User: The target is the surface-adhesin protein E-like domain-containing protein from Acinetobacter: MNNKFLIHCSVLFALSVPLSHGANWTAVSIKDDHSLYYDEESIKIVNGDTNLKQVWQKVIFRIDTENTRKNDYMLSLEYFNCEDGKRALKKLYIYNANRTLKYNFTHEKLKFEDIVPESFSEIVFKSVCLKA

The starting nanobody, numbered sequentially along its chain, is: QVQLQESGGGLVQPGGSLRLSCAASGFTVDDYMMMWVRQAPGEGREWVSSIDYGTDKTYYADSVKGRFTIARDNVKNTLYLLMDSLKSDDTAVYYCARFDPNTHSLSGSWGQGTQVTVSS

The predicted pose of the binder on its target:
């Protein structure tokens, strides 16, 4: 009777690993209330400025929140200024779990703001701007 | 804290008009994308309208285009929803909300909202 062997035989090995549909979503943070991903292949230089990069992000809501239900998800196009460490939101799409669009918008004027230390935006910034 | 207080709902006949208000405190409404959402009995929440910071660009759900107008008064720090040509399908509790791009979250004081009832 070896409890330890049964534990090691469990299917805890990510057989339920993150859902990827047609995009290469890299997991950045998985928490009880949401998971954050970005699409590394979507990283592009914006307007020919090598210090300004865009990336698509996805957030999956894992619990009900103020205005979202469990498994609703958000797609956002984020701009990062790699020189000064700022970010701006360019586009947002919010979907129900069944992929029905709830709403969207596009900012015509970008508002670059400081990246909050230890935030999800800082993790993505490091991946977009500081990786070789 | 961020607080949002909705008001201006009521009982109205079809074809009537109402103006909803959302008094905000703890932040400046001109600094954020602001939204109206509604929830009818037995249904999920439905996005109604948004207004963007900086440019005042507006967005509307297809069900309300041409009938509703979102606006804000930065002096009073208040968001409005002007509703014209009201129909029975517009009956719902209406809420205002703020989108915070730094936290990727919708922030709202999801209290009572304001009830709009369109009765024929």
């Amino acid at each position: 009777m070896n409890n330890k062997f049964l534990i090691h035989c469990s299917v805890l090995f990510a057989l339920s690993v993150p859902l990827s549909h047609g995009a290469n979503w890299t997991a950045v943070s998985i928490k009880d209330d949401h998971s954050l991903y970005y699409d590394e292949e979507s990283i592009k230089i914006v307007n020919g400025d090598t210090n300004l990069k865009q990336v698509w992000q996805k957030v999956i809501f894992r619990i009900d929140t103020e205005n979202t239900r469990k498994n609703d998800y958000m797609l956002s196009l984020e701009y990062f200024n790699c020189e000064d460490g700022k970010r701006a939101l360019k586009k947002l799409y919010i979907y129900n779990a069944n992929r029905t669009l709830k709403y969207n918008f596009t900012h015509e004027k970008l508002k670059f703001e400081d990246i909050v230390p230890e935030s999800f935006s800082e993790i993505v910034f490091k991946s977009v701007c500081l990786k070789a | 804290q961020v607080q949002l207080q909705e008001s201006g709902g009521g009982l109205v006949q079809p074809g009537g008009s109402l103006r909803l208000s959302c008094a905000a405190s703890g932040f400046t409404v001109d600094d954020y994308m602001m939204m109206w959402v509604r929830q009818a009995p037995g249904e999920g929440r439905e996005w109604v309208s948004s207004i963007d910071y900086g440019t005042d660009k507006t967005y509307y759900a297809d069900s309300v285009k041409g009938r509703f107008t979102i606006a804000r008064d930065n002096v009073k720090n208040t968001l409005y929803l002007l509703m014209d040509s009201l129909k029975s399908d517009d009956t719902a509790v209406y809420y205002c909300a703020r989108f915070d791009p730094n936290t990727h979250s919708l922030s709202g004081s999801w209290g009572q909202g304001t009830q709009v009832t369109v009765s024929s």

Expert: Every structure and binding outcome here is predicted, not measured.

User: Does L106F make the nanobody stick better to the target?

Expert: No, predicted binding gets worse, so the starting design remains the reference. Binder Leu106, in CDR3, rests against target Asn67. With phenylalanine there is no reliable pose, perhaps because the rigid ring fits poorly beside that loop.

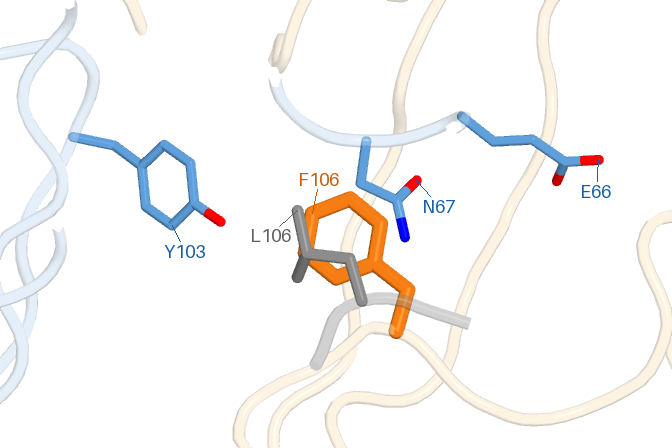
L106F near target Glu66, Asn67 and Tyr103, with the old side chain gray, the new one orange and target residues blue. The close-ups each come from a single predicted structure, whose polar contacts are dashed; some don't hold up in repeat predictions, and the text doesn't count them.

User: How does Y53D stack up against the reference?

Expert: Behind it in predicted binding. Binder Tyr53, in CDR2, lies against target His107 and Lys111, whereas the variant cannot be placed with confidence. A negative charge near lysine seems a poor exchange for a broad aromatic surface.

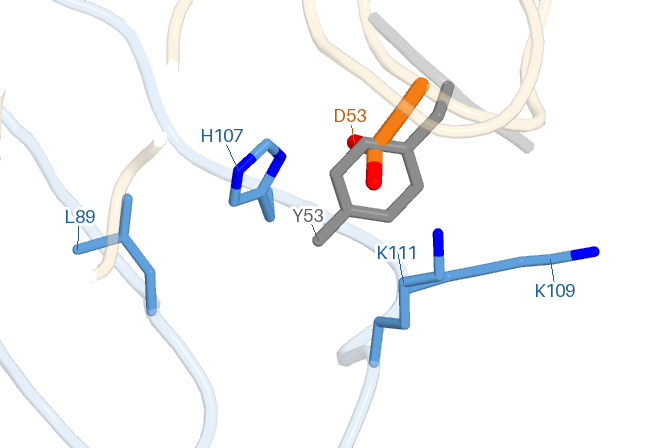
Y53D laid onto the earlier design's pose, near target His107, Lys109 and Lys111.

User: Would M35Y bind better or worse than the reference?

Expert: Worse, by prediction. Binder Met35, in CDR1, fits against target Tyr103 and Phe105, and tyrosine leaves the binding mode uncertain. Flexible methionine probably adapts to those rings more easily than another ring can.

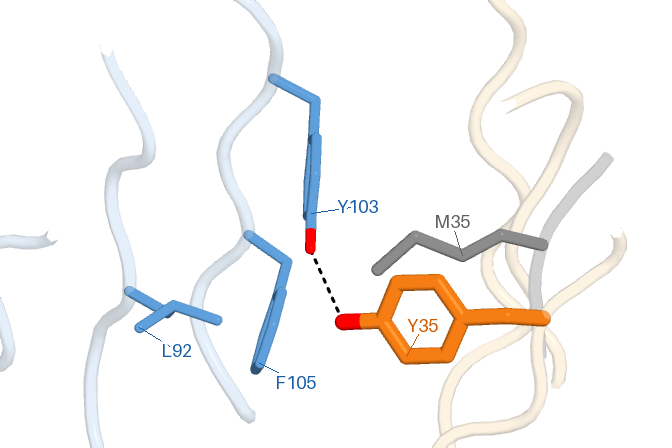
M35Y beside target Leu92, Tyr103 and Phe105.

User: Would F99L + N102W be preferred for engaging the target?

Expert: No, the reference is predicted to bind better. In CDR3, binder Phe99 meets target Leu89, Leu92 and Phe105, while binder Asn102 hydrogen-bonds to target Arg87 and Glu113. No dependable complex emerges for the variant. Reduced hydrophobic coverage or added bulk at a polar site could be responsible.

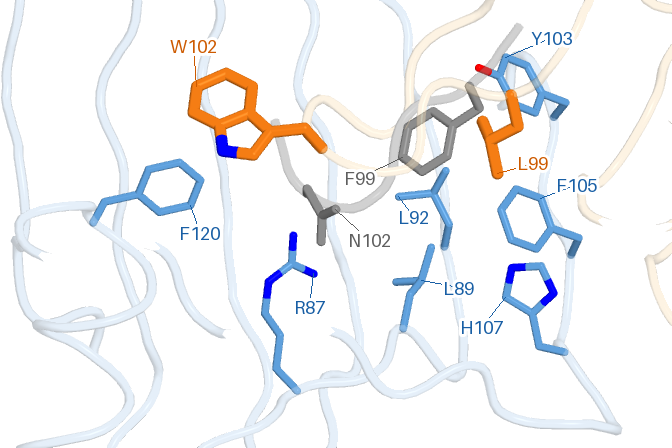
F99L + N102W with target Arg87, Leu89, Leu92 and Phe105.

User: Explain what G108Y does to binding.

Expert: It enhances predicted binding and becomes the reference. Binder Gly108, in CDR3, has no lasting contact, but tyrosine reaches target Asn67 and hydrogen-bonds to target Tyr103, plausibly filling unused space.

Elsewhere, binder Tyr53 gains target Lys109, binder Asn102 gains target Val116, and binder Leu106 loses target Asn67. Binder His104 leaves target Met74 and Glu78 to bond with the backbone of target Glu118.

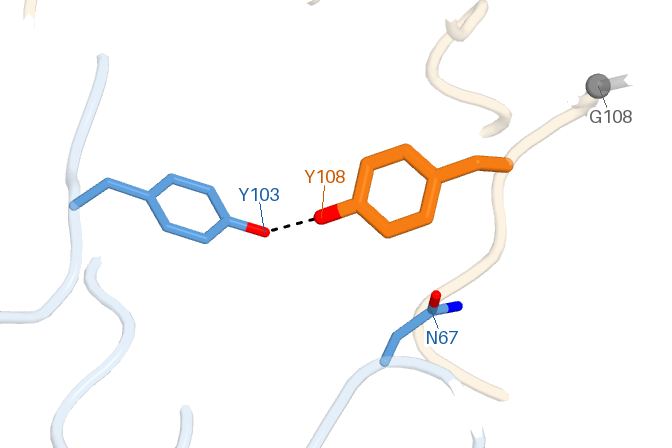
G108Y near target Asn67 and Tyr103, with the old binder laid onto the new pose.

User: Does F99W make this reference stick better?

Expert: No, it weakens modelled binding. Binder Phe99 spans target Leu89, Leu92 and Phe105, while tryptophan keeps only Leu92. The larger ring apparently has the wrong shape for this hydrophobic patch on the target's strands.

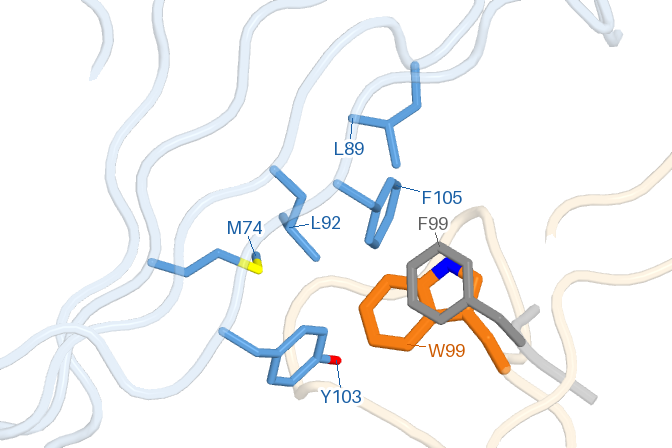
F99W with target Leu89, Leu92 and Phe105.

User: How does N102R + T103V compare with the reference?

Expert: Far behind it in the predictions. Binder Asn102 touches target Val116 and bonds to the backbone of target Asp114, and its CDR3 neighbour Thr103 only grazes target Ser119 and Phe120. The variant has no convincing placement. Arginine may be too long here, though this round cannot separate that from losing threonine's hydroxyl.

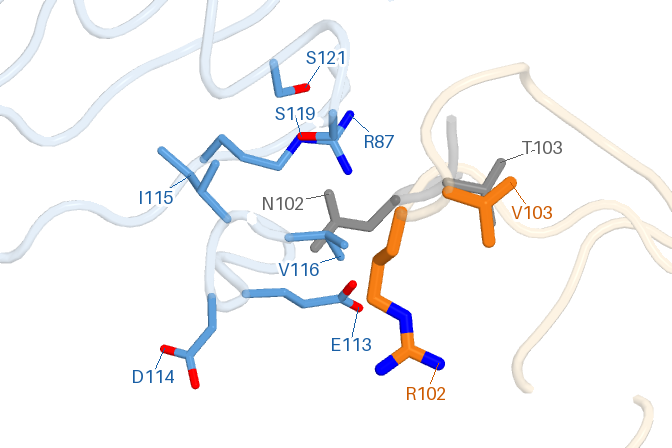
N102R + T103V near target Asp114, Val116 and Ser119.

User: Would M33V + Y53T bind better or worse?

Expert: Far worse than the reference, as modelled. Binder Met33, in CDR1, contacts target Phe105 and His107. Binder Tyr53 covers target His107, Lys109 and Lys111 and bonds to the Lys109 backbone. The variant's pose is unresolved. Both replacements are short and beta-branched, so either may fail to reach its partners.

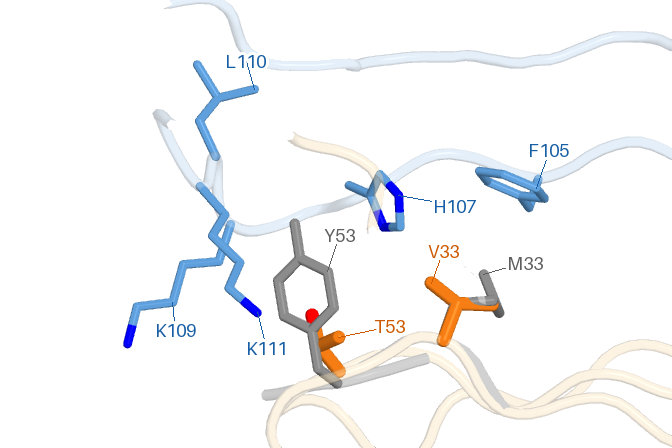
M33V + Y53T laid onto the earlier design's pose, near target Phe105, His107, Lys109 and Lys111.

User: Would P101S + H104R be preferred over the reference?

Expert: Yes, it is predicted to bind better, and both CDR3 substitutions carry forward. Binder Pro101 only brushes target Arg87 and Leu89, whereas serine hydrogen-bonds to Arg87 through both backbone and side chain. Binder Arg104 lies along target Glu118 and Ser119, replacing histidine's bond to the Glu118 backbone, and binder Tyr53 loses its packing against target Lys109. The serine bonds could explain the gain, but neither substitution appears alone in this round.

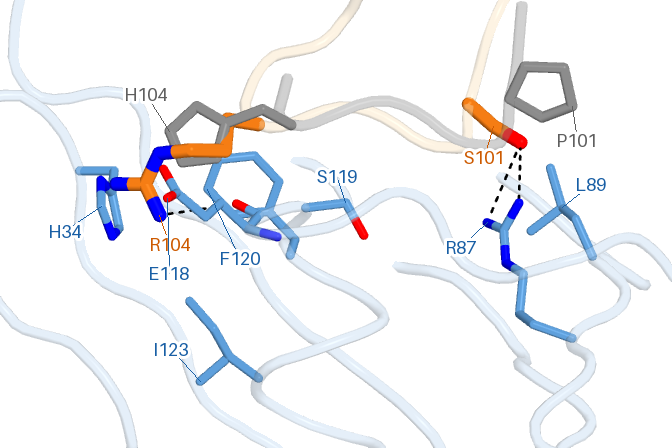
P101S + H104R with target Arg87, Leu89, Glu118 and Ser119.

User: Explain what M33P does to binding.

Expert: It severely impairs predicted binding. Proline keeps methionine's contact with target Phe105 but loses target His107. Binder Lys57 also loses its salt bridge to target Glu108, binder Tyr108 loses its bond to target Tyr103, and binder Leu106 shifts from target Phe61 to Asn67. Proline's short reach and constrained backbone may unsettle the wider interface.

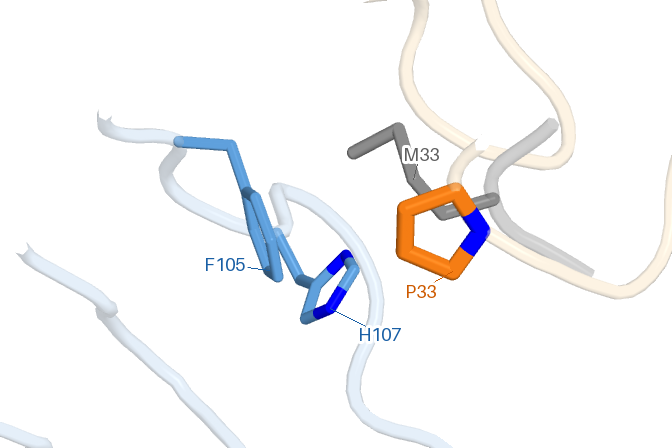
M33P beside target Phe105 and His107.

User: Does F99V make the nanobody stick better?

Expert: No, computed binding is much worse. Valine retains target Phe105 but gives up target Leu89 and Leu92. Binder Tyr59 and Leu106 lose target Phe105 and Phe61 respectively, although binder Lys57 gains packing against target Glu108. Since tryptophan also falls behind, the patch seems to need phenylalanine's size and shape as well as its hydrophobicity.

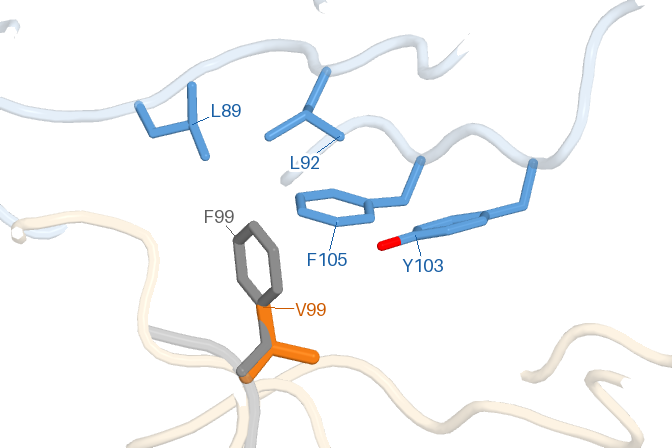
F99V with target Leu89, Leu92 and Phe105.

User: How does M33V + R104P stack up against the reference?

Expert: Behind it in modelled binding. Binder Val33 holds target Phe105 but misses His107, and binder Pro104 touches target Val116 instead of Glu118 and Ser119. Binder Leu106 trades target Ile94 and a hydrogen bond with target Asn67 for target Met74, while framework Trp110 gains target Glu66. Losing target His107 echoes M33P, but either substitution could carry the cost.

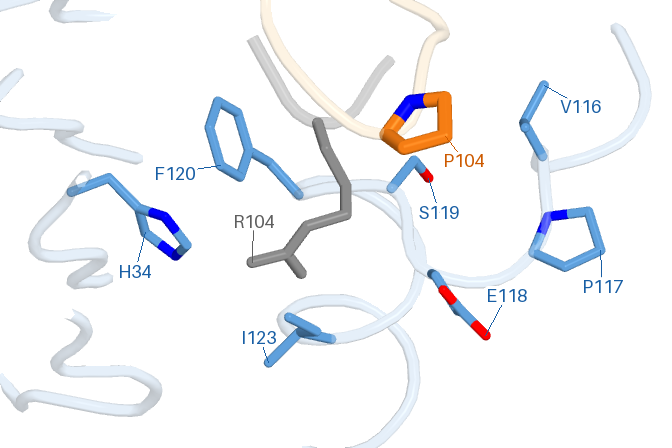
R104P near target Val116, Glu118 and Ser119.

User: Would T55D + N102S bind better or worse?

Expert: Better, by prediction, and it becomes the reference. In CDR2, binder Thr55 touches target Lys109, while aspartate sits against target Glu108, a like-charge pairing that does not explain a gain. Binder Asn102 bonds to the backbones of target Asp114 and Val116, whereas serine bonds to target Glu113 through its own backbone and hydroxyl, both suitable donors for a carboxylate.

Binder Tyr53 regains target Lys109, and binder Arg104 now reaches target Gln57 and Met74. Binder Leu106 loses target Phe61 and Ile94, and binder Tyr108 loses its bond to target Tyr103. CDR3 appears to resettle, and the credit belongs to the pair.

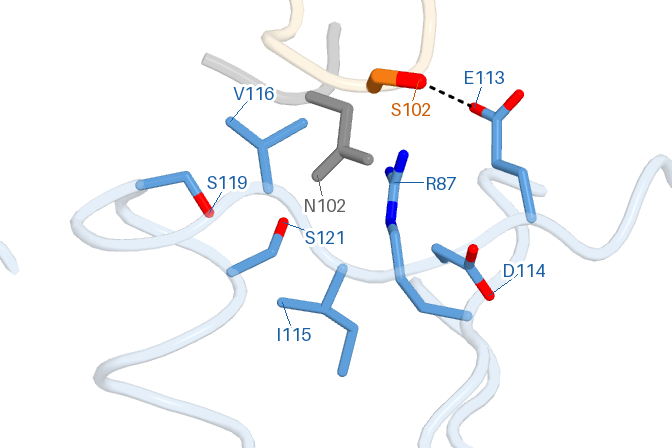
N102S with target Glu113, Asp114 and Val116.

User: Would M33I + Y53S be preferred for engaging the target?

Expert: No, the reference is expected to bind far better. Binder Met33 and Tyr53 together cover target Phe105, His107, Lys109 and Lys111, and the variant yields no trustworthy pose. As with M33V + Y53T, lost reach and aromatic surface are plausible causes, with each substitution's share unknown.

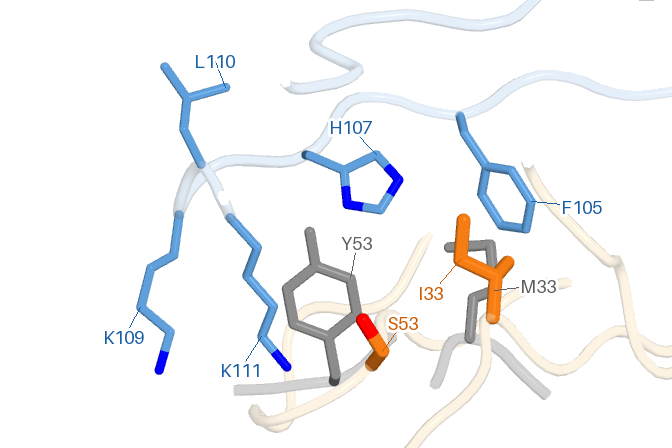
M33I + Y53S near target Phe105, His107, Lys109 and Lys111.

User: Explain what R104H does to binding.

Expert: It enhances predicted binding, so the restored histidine joins the reference. Binder Arg104 forms a salt bridge with target Glu78, bonds to target Gln57 and Ser76, and touches target Met74, Leu89 and Leu92. Histidine keeps Met74 and Leu89 and hydrogen-bonds to target Glu78 and Arg87. Binder Ser101 gains a bond to target His107, and binder Thr103 meets target Val116.

With CDR3 in this arrangement, a compact, mostly neutral ring may suit the space beside target Arg87 better than another positive charge.

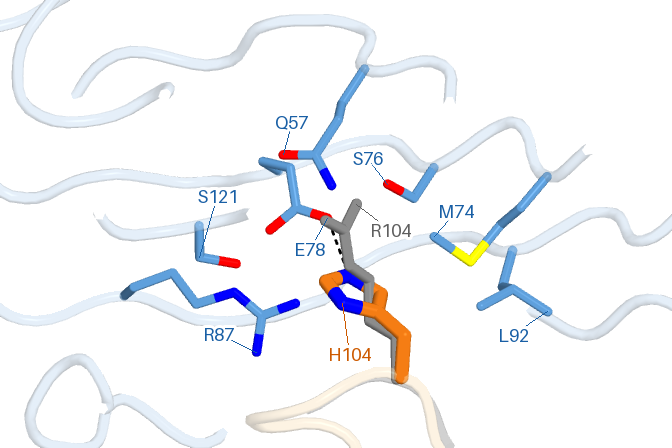
R104H with target Gln57, Met74, Glu78 and Arg87.

User: Does Y53N + H104F make the nanobody stick better?

Expert: No, predicted binding is far worse, with no well-defined complex. Asparagine lacks the ring that binder Tyr53 lays against target His107, Lys109 and Lys111. Phenylalanine cannot make the hydrogen bonds from binder His104 to target Glu78 and Arg87. Either loss could matter.

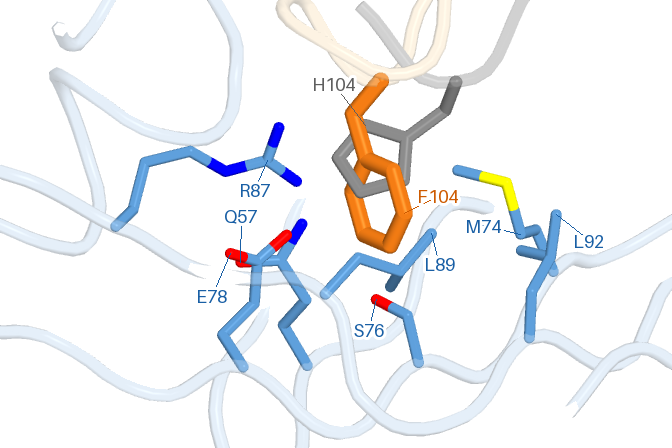
H104F near target Met74, Glu78, Arg87 and Leu89.

User: Which design is best overall?

Expert: The reference after R104H, which differs from the start by T55D + P101S + N102S + G108Y. It is predicted to bind far better than the start, with a confidently modelled interface.

Its sequence is: QVQLQESGGGLVQPGGSLRLSCAASGFTVDDYMMMWVRQAPGEGREWVSSIDYGDDKTYYADSVKGRFTIARDNVKNTLYLLMDSLKSDDTAVYYCARFDSSTHSLSYSWGQGTQVTVSS

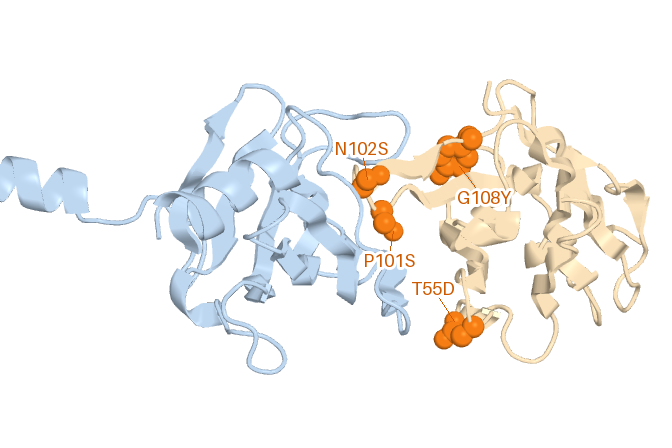
The whole final complex, with the target pale blue, the binder pale orange and side chains that differ from the start as orange spheres.

User: What does this target want from a binder?

Expert: The predictions favor closely fitted hydrophobic side chains on the target's strands: binder Phe99 on target Leu89, Leu92 and Phe105, and flexible binder Met33 and Met35 across target Tyr103, Phe105 and the adjoining His107. Aromatic binder Tyr53 suits the target loop from His107 to Lys111. Binder Trp47, Asp52, Lys57 and Tyr59 add contacts, though no round varies them.

In CDR3, they favor binder Tyr108 against target Asn67 and a hydrogen-bonding binder His104 by target Glu78 and Arg87. Small polar serines at binder positions 101 and 102, like binder Asp55, have support only from paired substitutions.

In the binder, they disfavor a ring at position 35, phenylalanine at 106, a larger or smaller residue at 99, proline at 33 and loss of the ring at 53. Beta-branched residues at 33 and bulky ones at 102 also look unfavorable, but only on the evidence of pairs.